The nanobody covered a patch in the C-terminal part of the DNA repair protein RadC from Eubacteriales, made up of two helices, a loop and a short strand. The surface mixed hydrophobic side chains with lysines and arginines. Every structure here was modelled, and every binding outcome is a prediction from those models, not a measurement.

Target sequence: MEFTEIPVVRLKIIKEYDLKISDRNVYSADEAGPIFEDFIGGATLERLALLCIDSSNYAINVAILNIGNNKNVEVVPSEIFKIALLSNATSIIICHNHPSGLLEPSQYDIEVTKKIGRIGYLLGIKLIDSMIMGYNGEYFSMRNELKKAGEKNDSY

Starting nanobody: QVQLVESGGGLVQAGGSLRLSCAVSGRLLSEYVMGWFRQAPGKEREFVATINSVYDEILYADSVKGRFTISRDTAKNMVFLQMNSLKIEDTALYYCAVVYPMFTSNPRNPDEFDYWGQGTQVTVSS

Structure prediction before any mutation:
Amino acid sequence: MEFTEIPVVRLKIIKEYDLKISDRNVYSADEAGPIFEDFIGGATLERLALLCIDSSNYAINVAILNIGNNKNVEVVPSEIFKIALLSNATSIIICHNHPSGLLEPSQYDIEVTKKIGRIGYLLGIKLIDSMIMGYNGEYFSMRNELKKAGEKNDSY
Amino acid sequence: QVQLVESGGGLVQAGGSLRLSCAVSGRLLSEYVMGWFRQAPGKEREFVATINSVYDEILYADSVKGRFTISRDTAKNMVFLQMNSLKIEDTALYYCAVVYPMFTSNPRNPDEFDYWGQGTQVTVSS
């Protein structure tokens, strides 16, 4: 009798190291900024980072999604949500750095934010914000910028 | 500055109807989640109905299903709430709210909405 095999598998997240942070409570970009600065701040290449957050607004983990690539890297939603789902996250924040230090989002950054938010909606995983790290701990918050744009519009 | 202005509230007898309107001004955005919430005196703000044009998703609180209808005029940047078969329990201050859909996963939760109107009073008498 001839047989062939398929593997029986189980998935888990493996810790690489601990990131030291002052406070695990994360409600917005304000709390996430220092975490991302410590994690990807000052990187010489564009990197995309993910922060996973539980239903108590408690940081679960961080992960780098793209490392060591010289070119603009396409964001792959399945990599983001694979980590978020395995972490049992109820919300996430994404952040990438601009090695130039410029904080203005590209059109691509805006489109990615919309795409990740839409997928998160379907999965029940809230995208709290999409951020850009610049120099010296400066950051851009997509959510805060959209609020400011609304506040500056003084029309009839 | 984004402003939301509700109108159409008032006093109505039980079993009657009202139509609430919410005008959104300051910024024309075709991809908002728009919704209605209400707050009775001494109570927390509660979900009534939301409309998300990105997914063609309309949600209603169980207490208003079949009686209330939310609709949207995207060209005029307006949202409406048609309230039929009104009950005394529907008495509340009714709020219009919006949020960008990319920043919410639960449009039933008022804490996920960024912009709010000042409200319009609906009072249902016996």

Numbering is sequential along each chain, not by an antibody scheme. Mutations were always in the binder, and each variant was built on and compared with the reference, the best design up to that point.

## Variant 1: positions 27 and 57

R to V at position 27 came with E to I at position 57. In CDR1, R27 only grazed target A149, while E57 in CDR2 lay against target Y121 and hydrogen-bonded to it. The pair was predicted to reduce affinity greatly, and no reliable pose emerged. Isoleucine cannot make that hydrogen bond, although either mutation could have been responsible.

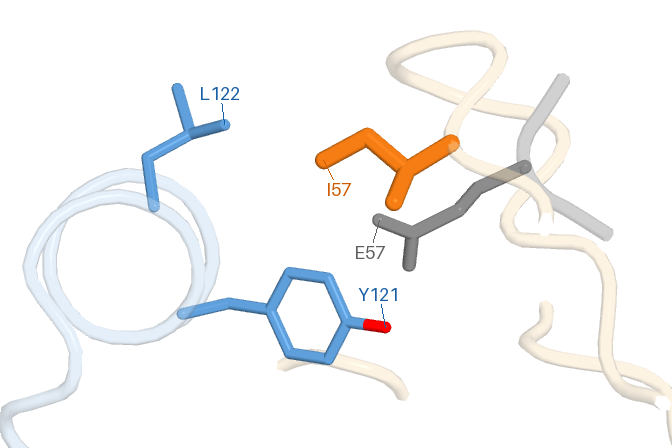
E to I at position 57 beside target Y121 and L122, with the old side chain gray, the new one orange and target residues blue. The close-ups each come from a single predicted structure, whose polar contacts are dashed; a bond that most other predictions lack is treated as absent in the text.

## Variant 2: positions 100 and 103

In CDR3, Y to F at position 100 accompanied F to Y at position 103. Y100 touched target L146, and F103 sat in a pocket formed by target T113, L127, I128, D129, M142, R143 and L146. Carrying both, the binder was severely impaired in predicted binding. It could not be placed confidently, perhaps because the largely hydrophobic pocket suited a hydroxyl poorly.

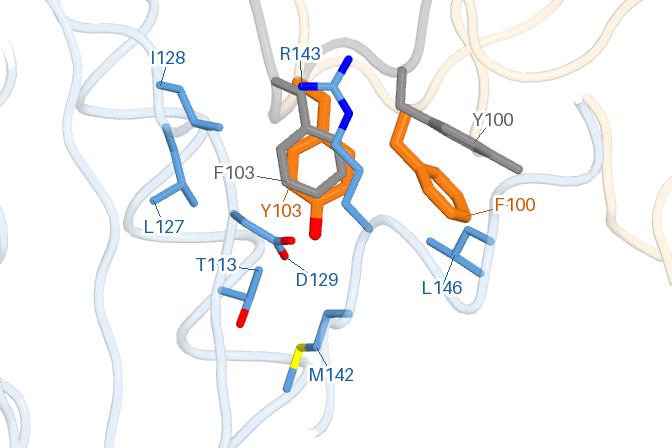
F to Y at position 103 and Y to F at position 100, with target L127, I128, M142 and L146.

## Variant 3: position 103

F to W at position 103 enlarged the ring in that same pocket. This improved predicted affinity and became the reference. Tryptophan kept the pocket contacts except target L146, and binder D114 stopped packing against target K147. The broader indole probably filled the space better, though it reached no new residue.

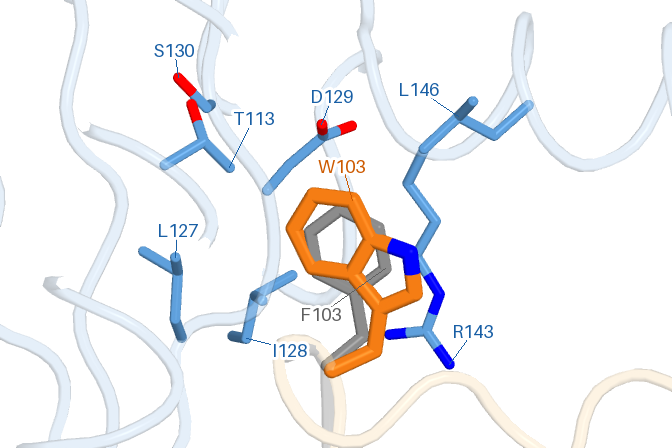
F to W at position 103 among target T113, L127, I128, D129, R143 and L146.

## Variant 4: positions 101 and 115

P to D at position 101 was paired with Y to Q at position 115, both in CDR3. P101 brushed target G117, and Y115 now rested on target G150. These made the nanobody a far poorer predicted binder, with no dependable pose. Losing the proline's rigidity or the tyrosine's flat surface could each explain it.

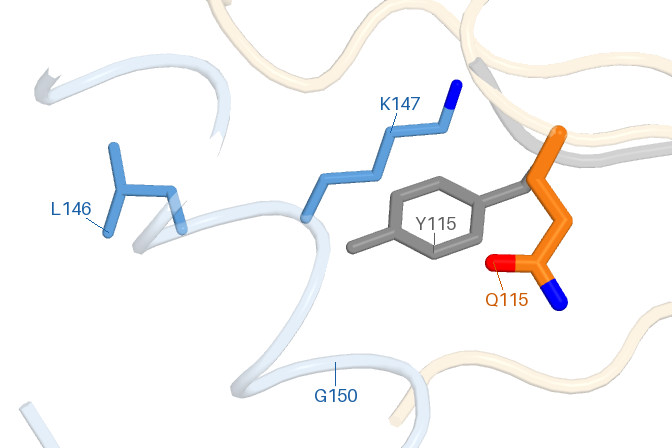
Y to Q at position 115, superposed on the reference pose, near target L146, K147 and G150.

## Variant 5: positions 27 and 112

R to V at position 27 was combined with E to W at position 112. R27 skimmed target G150 and S155, and E112 in CDR3 formed a salt bridge with target K126. The variant was strongly affinity-reducing in the prediction and gave no convincing complex. Tryptophan may have been too bulky beside the lysine, but V27, shared with variant 1, was equally suspect.

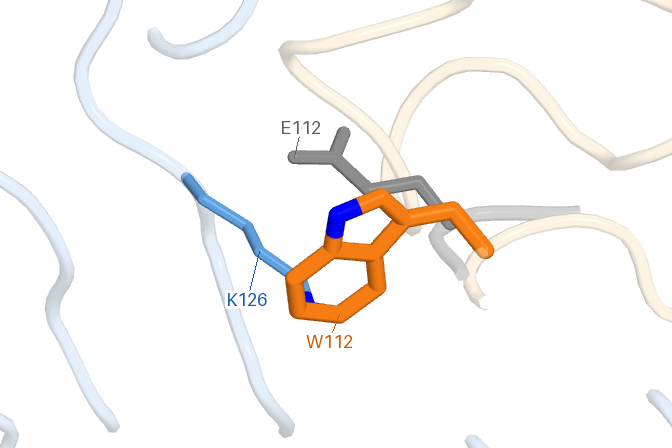
E to W at position 112 beside target K126.

## Variant 6: positions 100 and 103

Y to G at position 100 and W to M at position 103 replaced the rings against target L146 and in the pocket. Predicted binding was badly impaired, and the pose became uncertain. Glycine has no side chain to pack and methionine lacks a rigid face, so both may have cost hydrophobic contact.

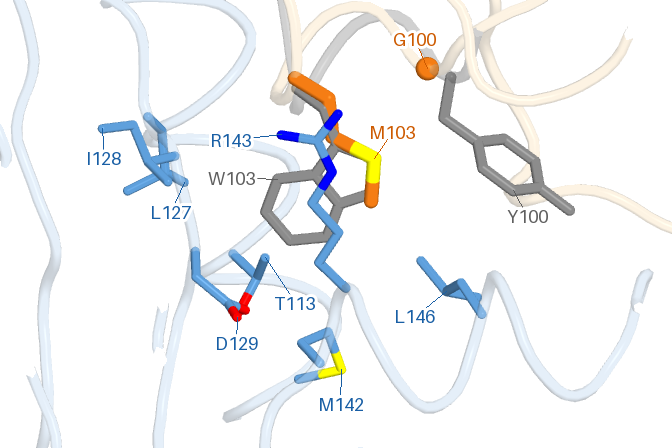
W to M at position 103 and Y to G at position 100, with target L127, I128, M142 and L146.

## Variant 7: positions 27 and 106

R to F at position 27 came with N to D at position 106 in CDR3. R27 lay marginally against target G150 and S155, and N106 had no persistent target contact. Predicted affinity improved, and both mutations were carried forward. Neither new residue touched the target consistently, so contacts did not explain the gain. A less positive binder might suit this basic surface.

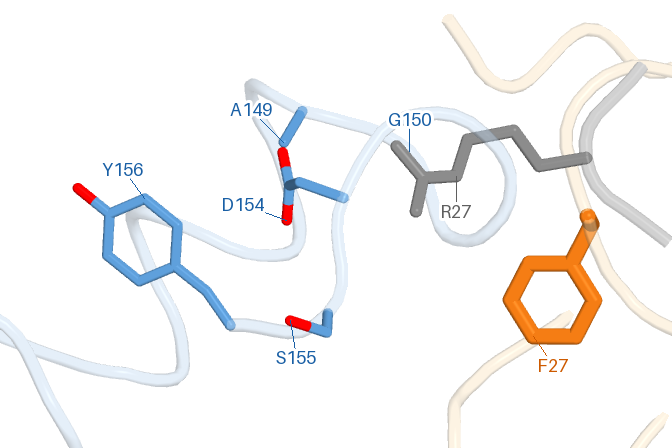
R to F at position 27 near target A149, G150 and S155.

## Variant 8: positions 103 and 114

W to F at position 103 was joined by D to E at position 114 in CDR3. In this reference W103 lined the pocket, including target L146, while D114 formed salt bridges to target R143 and K147 and packed against the latter. The result was a poorer predicted binder. F103 lacked the contact with target D129, and E114 kept the salt bridges but lost the packing. The smaller ring fitted the lesson of variant 3, although the longer acid may also have contributed.

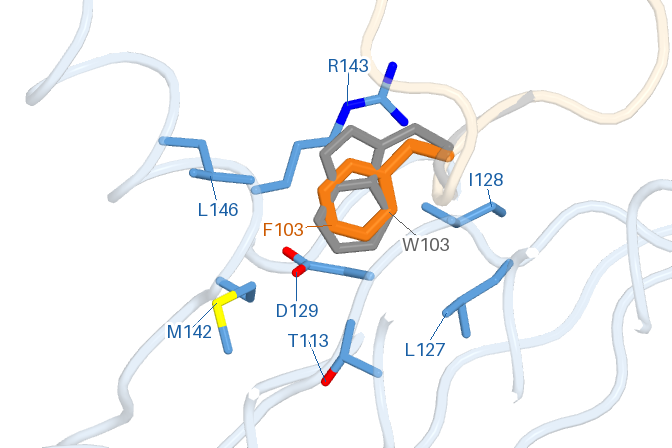
W to F at position 103 among target L127, I128, D129, M142 and L146.

## Variant 9: positions 104 and 112

T to I at position 104 accompanied E to Q at position 112. T104 in CDR3 touched target Y121, and E112 paired with target K126. The combination enhanced predicted affinity and became the reference. I104 stayed on Y121, Q112 lay against K126 without a salt bridge, and binder Q1 gained a backbone hydrogen bond to target E151. Isoleucine may have suited the aromatic ring better, but neither mutation was tested alone.

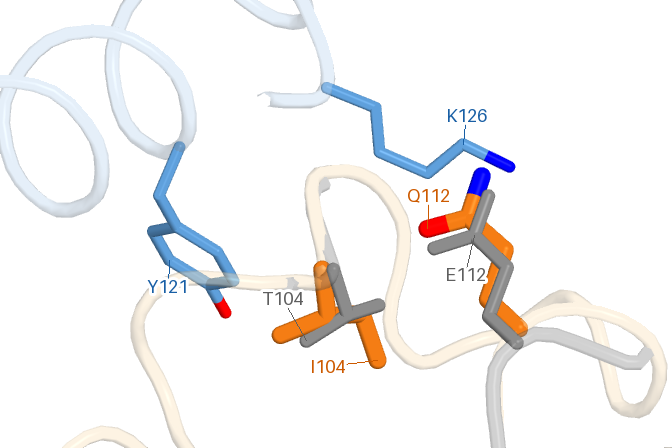
T to I at position 104 and E to Q at position 112, with target Y121 and K126.

## Variant 10: position 114

D to F at position 114 replaced the acid bridging target R143 and K147. The binder was greatly impaired in predicted binding and found no trustworthy pose. The likely cause was leaving those positive charges without their partner.

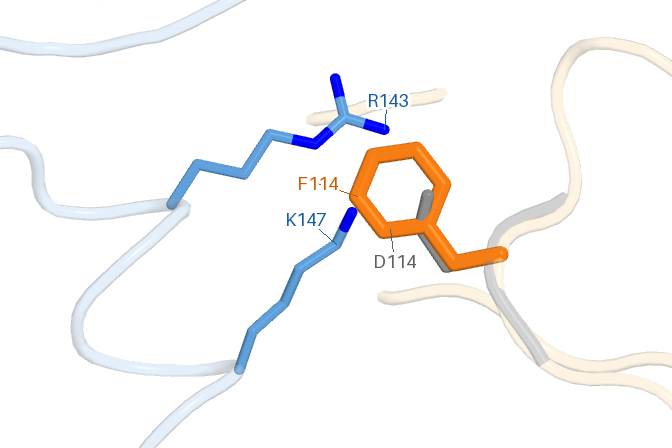
D to F at position 114, superposed on the reference pose, with target R143 and K147.

## Variant 11: positions 104 and 114

I to V at position 104 shortened the side chain on target Y121, and D to S at position 114 removed the charge facing target R143 and K147. Predicted affinity weakened sharply, with no reliable placement. Serine is polar but cannot form salt bridges, which probably mattered, though the valine's share was unknown.

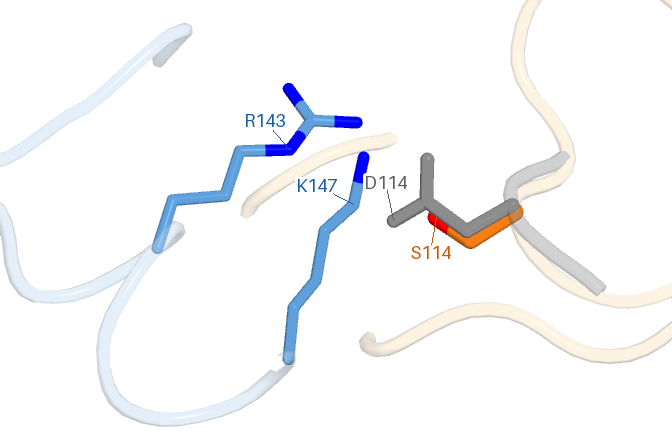
D to S at position 114, superposed on the reference pose, with target R143 and K147.

## Variant 12: position 105

S to R at position 105 changed a CDR3 residue tucked against the target loop at G124, I125 and K126. It made the nanobody a much poorer predicted binder, without a credible pose. Arginine probably crowded the loop and brought a positive charge close to the target lysine.

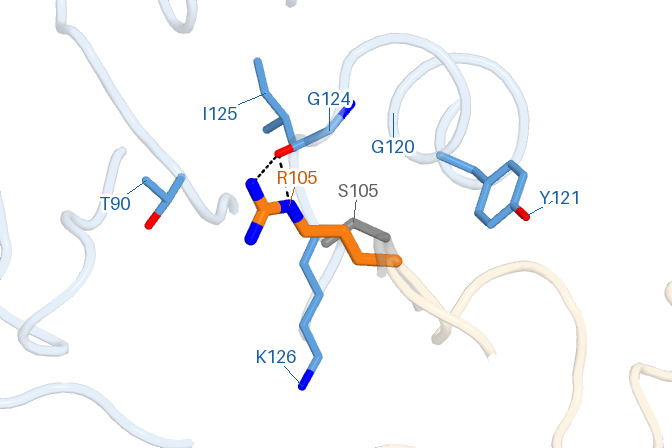
S to R at position 105 near target Y121, G124, I125 and K126.

## Variant 13: position 114

D to L at position 114 put a similarly branched but nonpolar side chain where the aspartate met target R143 and K147. This was predicted to be strongly affinity-reducing, and again no pose was secure. Only aspartate and glutamate had supported a confident complex here, which pointed to a need for negative charge.

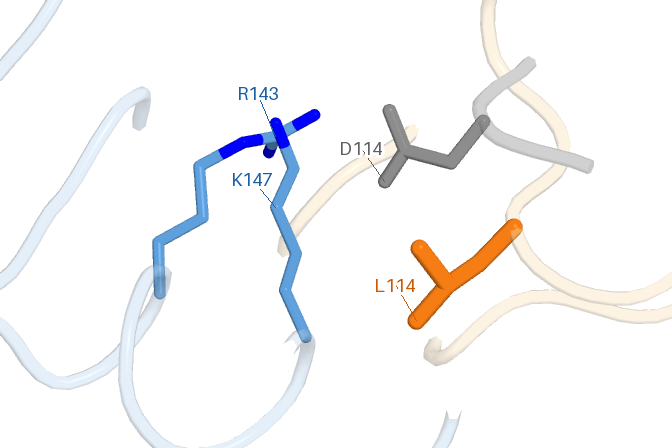
D to L at position 114 beside target R143 and K147.

## Variant 14: position 100

Y to F at position 100 removed the hydroxyl from the ring on target L146. Predicted binding was essentially unchanged, and the reference stood. F100 kept that contact, although binder V2 lost its backbone hydrogen bond to target G150. The hydroxyl seemed dispensable, making Y103 the likelier problem in variant 2.

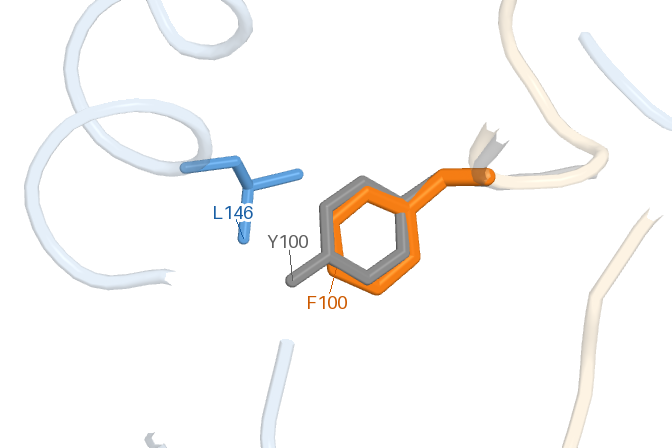
Y to F at position 100 against target L146.

## Variant 15: positions 28 and 100

L to T at position 28 came with Y to F at position 100. L28 in CDR1 lay against target A149, G150 and N153, and Y100 against target L146. Predicted affinity stayed about as it was, and neither mutation was kept. F100 held its contact while T28 made no lasting one, suggesting that this edge contributed little.

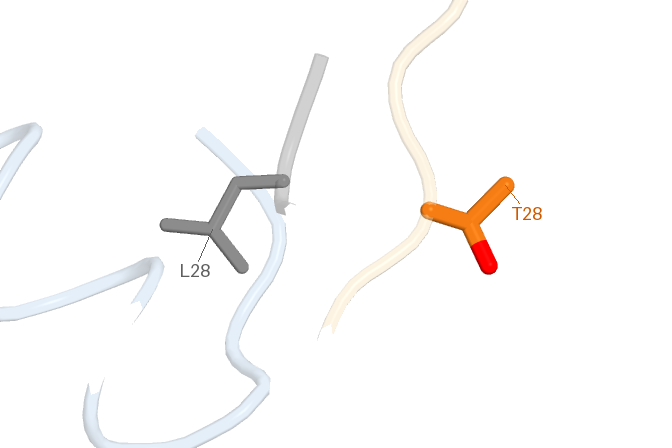
L to T at position 28, with the old binder superposed on the new pose and no target residue close enough to draw.

## Variant 16: position 28

L to T at position 28, on its own, replaced the leucine on target A149, G150 and N153. This gave a roughly equivalent predicted binder, so the reference remained. T28 again had no stable contact, and binder Q1 lost its backbone hydrogen bond to target E151. Both interactions appeared expendable.

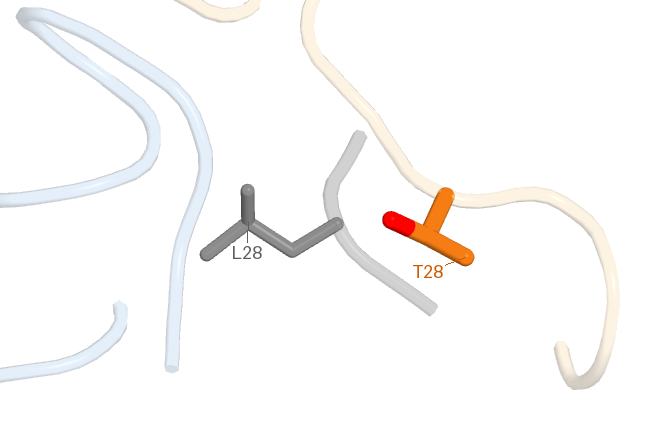
L to T at position 28, with the old binder overlaid on the new pose and no target residue within drawing range.

## Variant 17: positions 29 and 109

L to I at position 29 in CDR1 was paired with N to D at position 109 in CDR3. Neither original residue touched the target consistently. The pair reduced predicted affinity. The new residues also made no lasting contact, but binder E31 lost a salt bridge to target R118, and binder Y55 exchanged packing on target L122 for R118. An indirect shift of the loops was plausible, and added negative charge was evidently no general remedy.

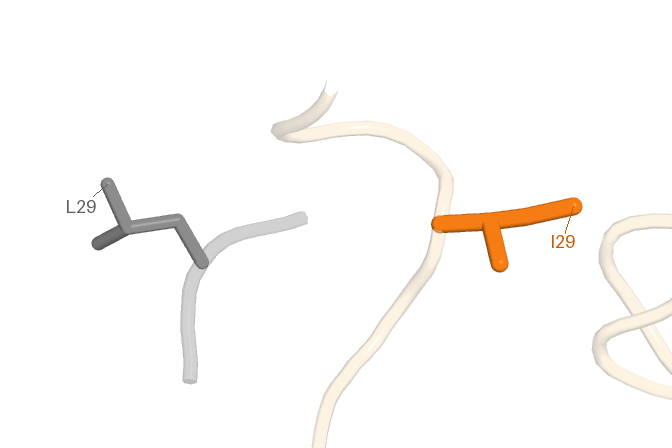
L to I at position 29, with the old binder superposed on the new pose and no target residue near enough to show.

## The best design

Variant 9 was the best overall, carrying R to F at position 27, F to W at position 103, T to I at position 104, N to D at position 106 and E to Q at position 112. It was predicted to bind far better than the start, with moderate confidence in the modelled interface.

Final nanobody: QVQLVESGGGLVQAGGSLRLSCAVSGFLLSEYVMGWFRQAPGKEREFVATINSVYDEILYADSVKGRFTISRDTAKNMVFLQMNSLKIEDTALYYCAVVYPMWISDPRNPDQFDYWGQGTQVTVSS

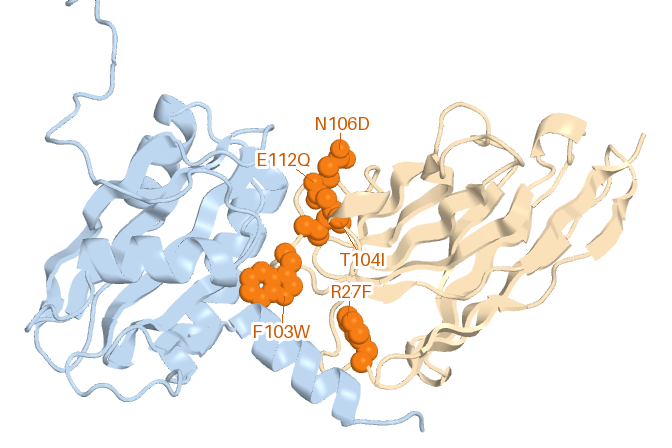
The whole final complex, with the target pale blue, the binder pale orange and side chains that differ from the start as orange spheres.

## What this target wants

The predictions favored an interface carried by CDR3, with a large aromatic, preferably tryptophan, at binder position 103 in the pocket around target L127, I128 and M142. They also favored an acid at 114 facing target R143 and K147, with aspartate the best supported. Serine suited 105 against the target loop, and either tyrosine or phenylalanine served at 100. Target Y121 was met by binder Y55, E57, I104 and P107, though their separate contributions were unresolved. The salt bridge from 112 and the packing from 28 appeared optional.

The clearest things to avoid were an uncharged residue at 114 and arginine at 105. Tyrosine or methionine at 103 and valine at 27 also looked unfavorable, but were only seen alongside other mutations.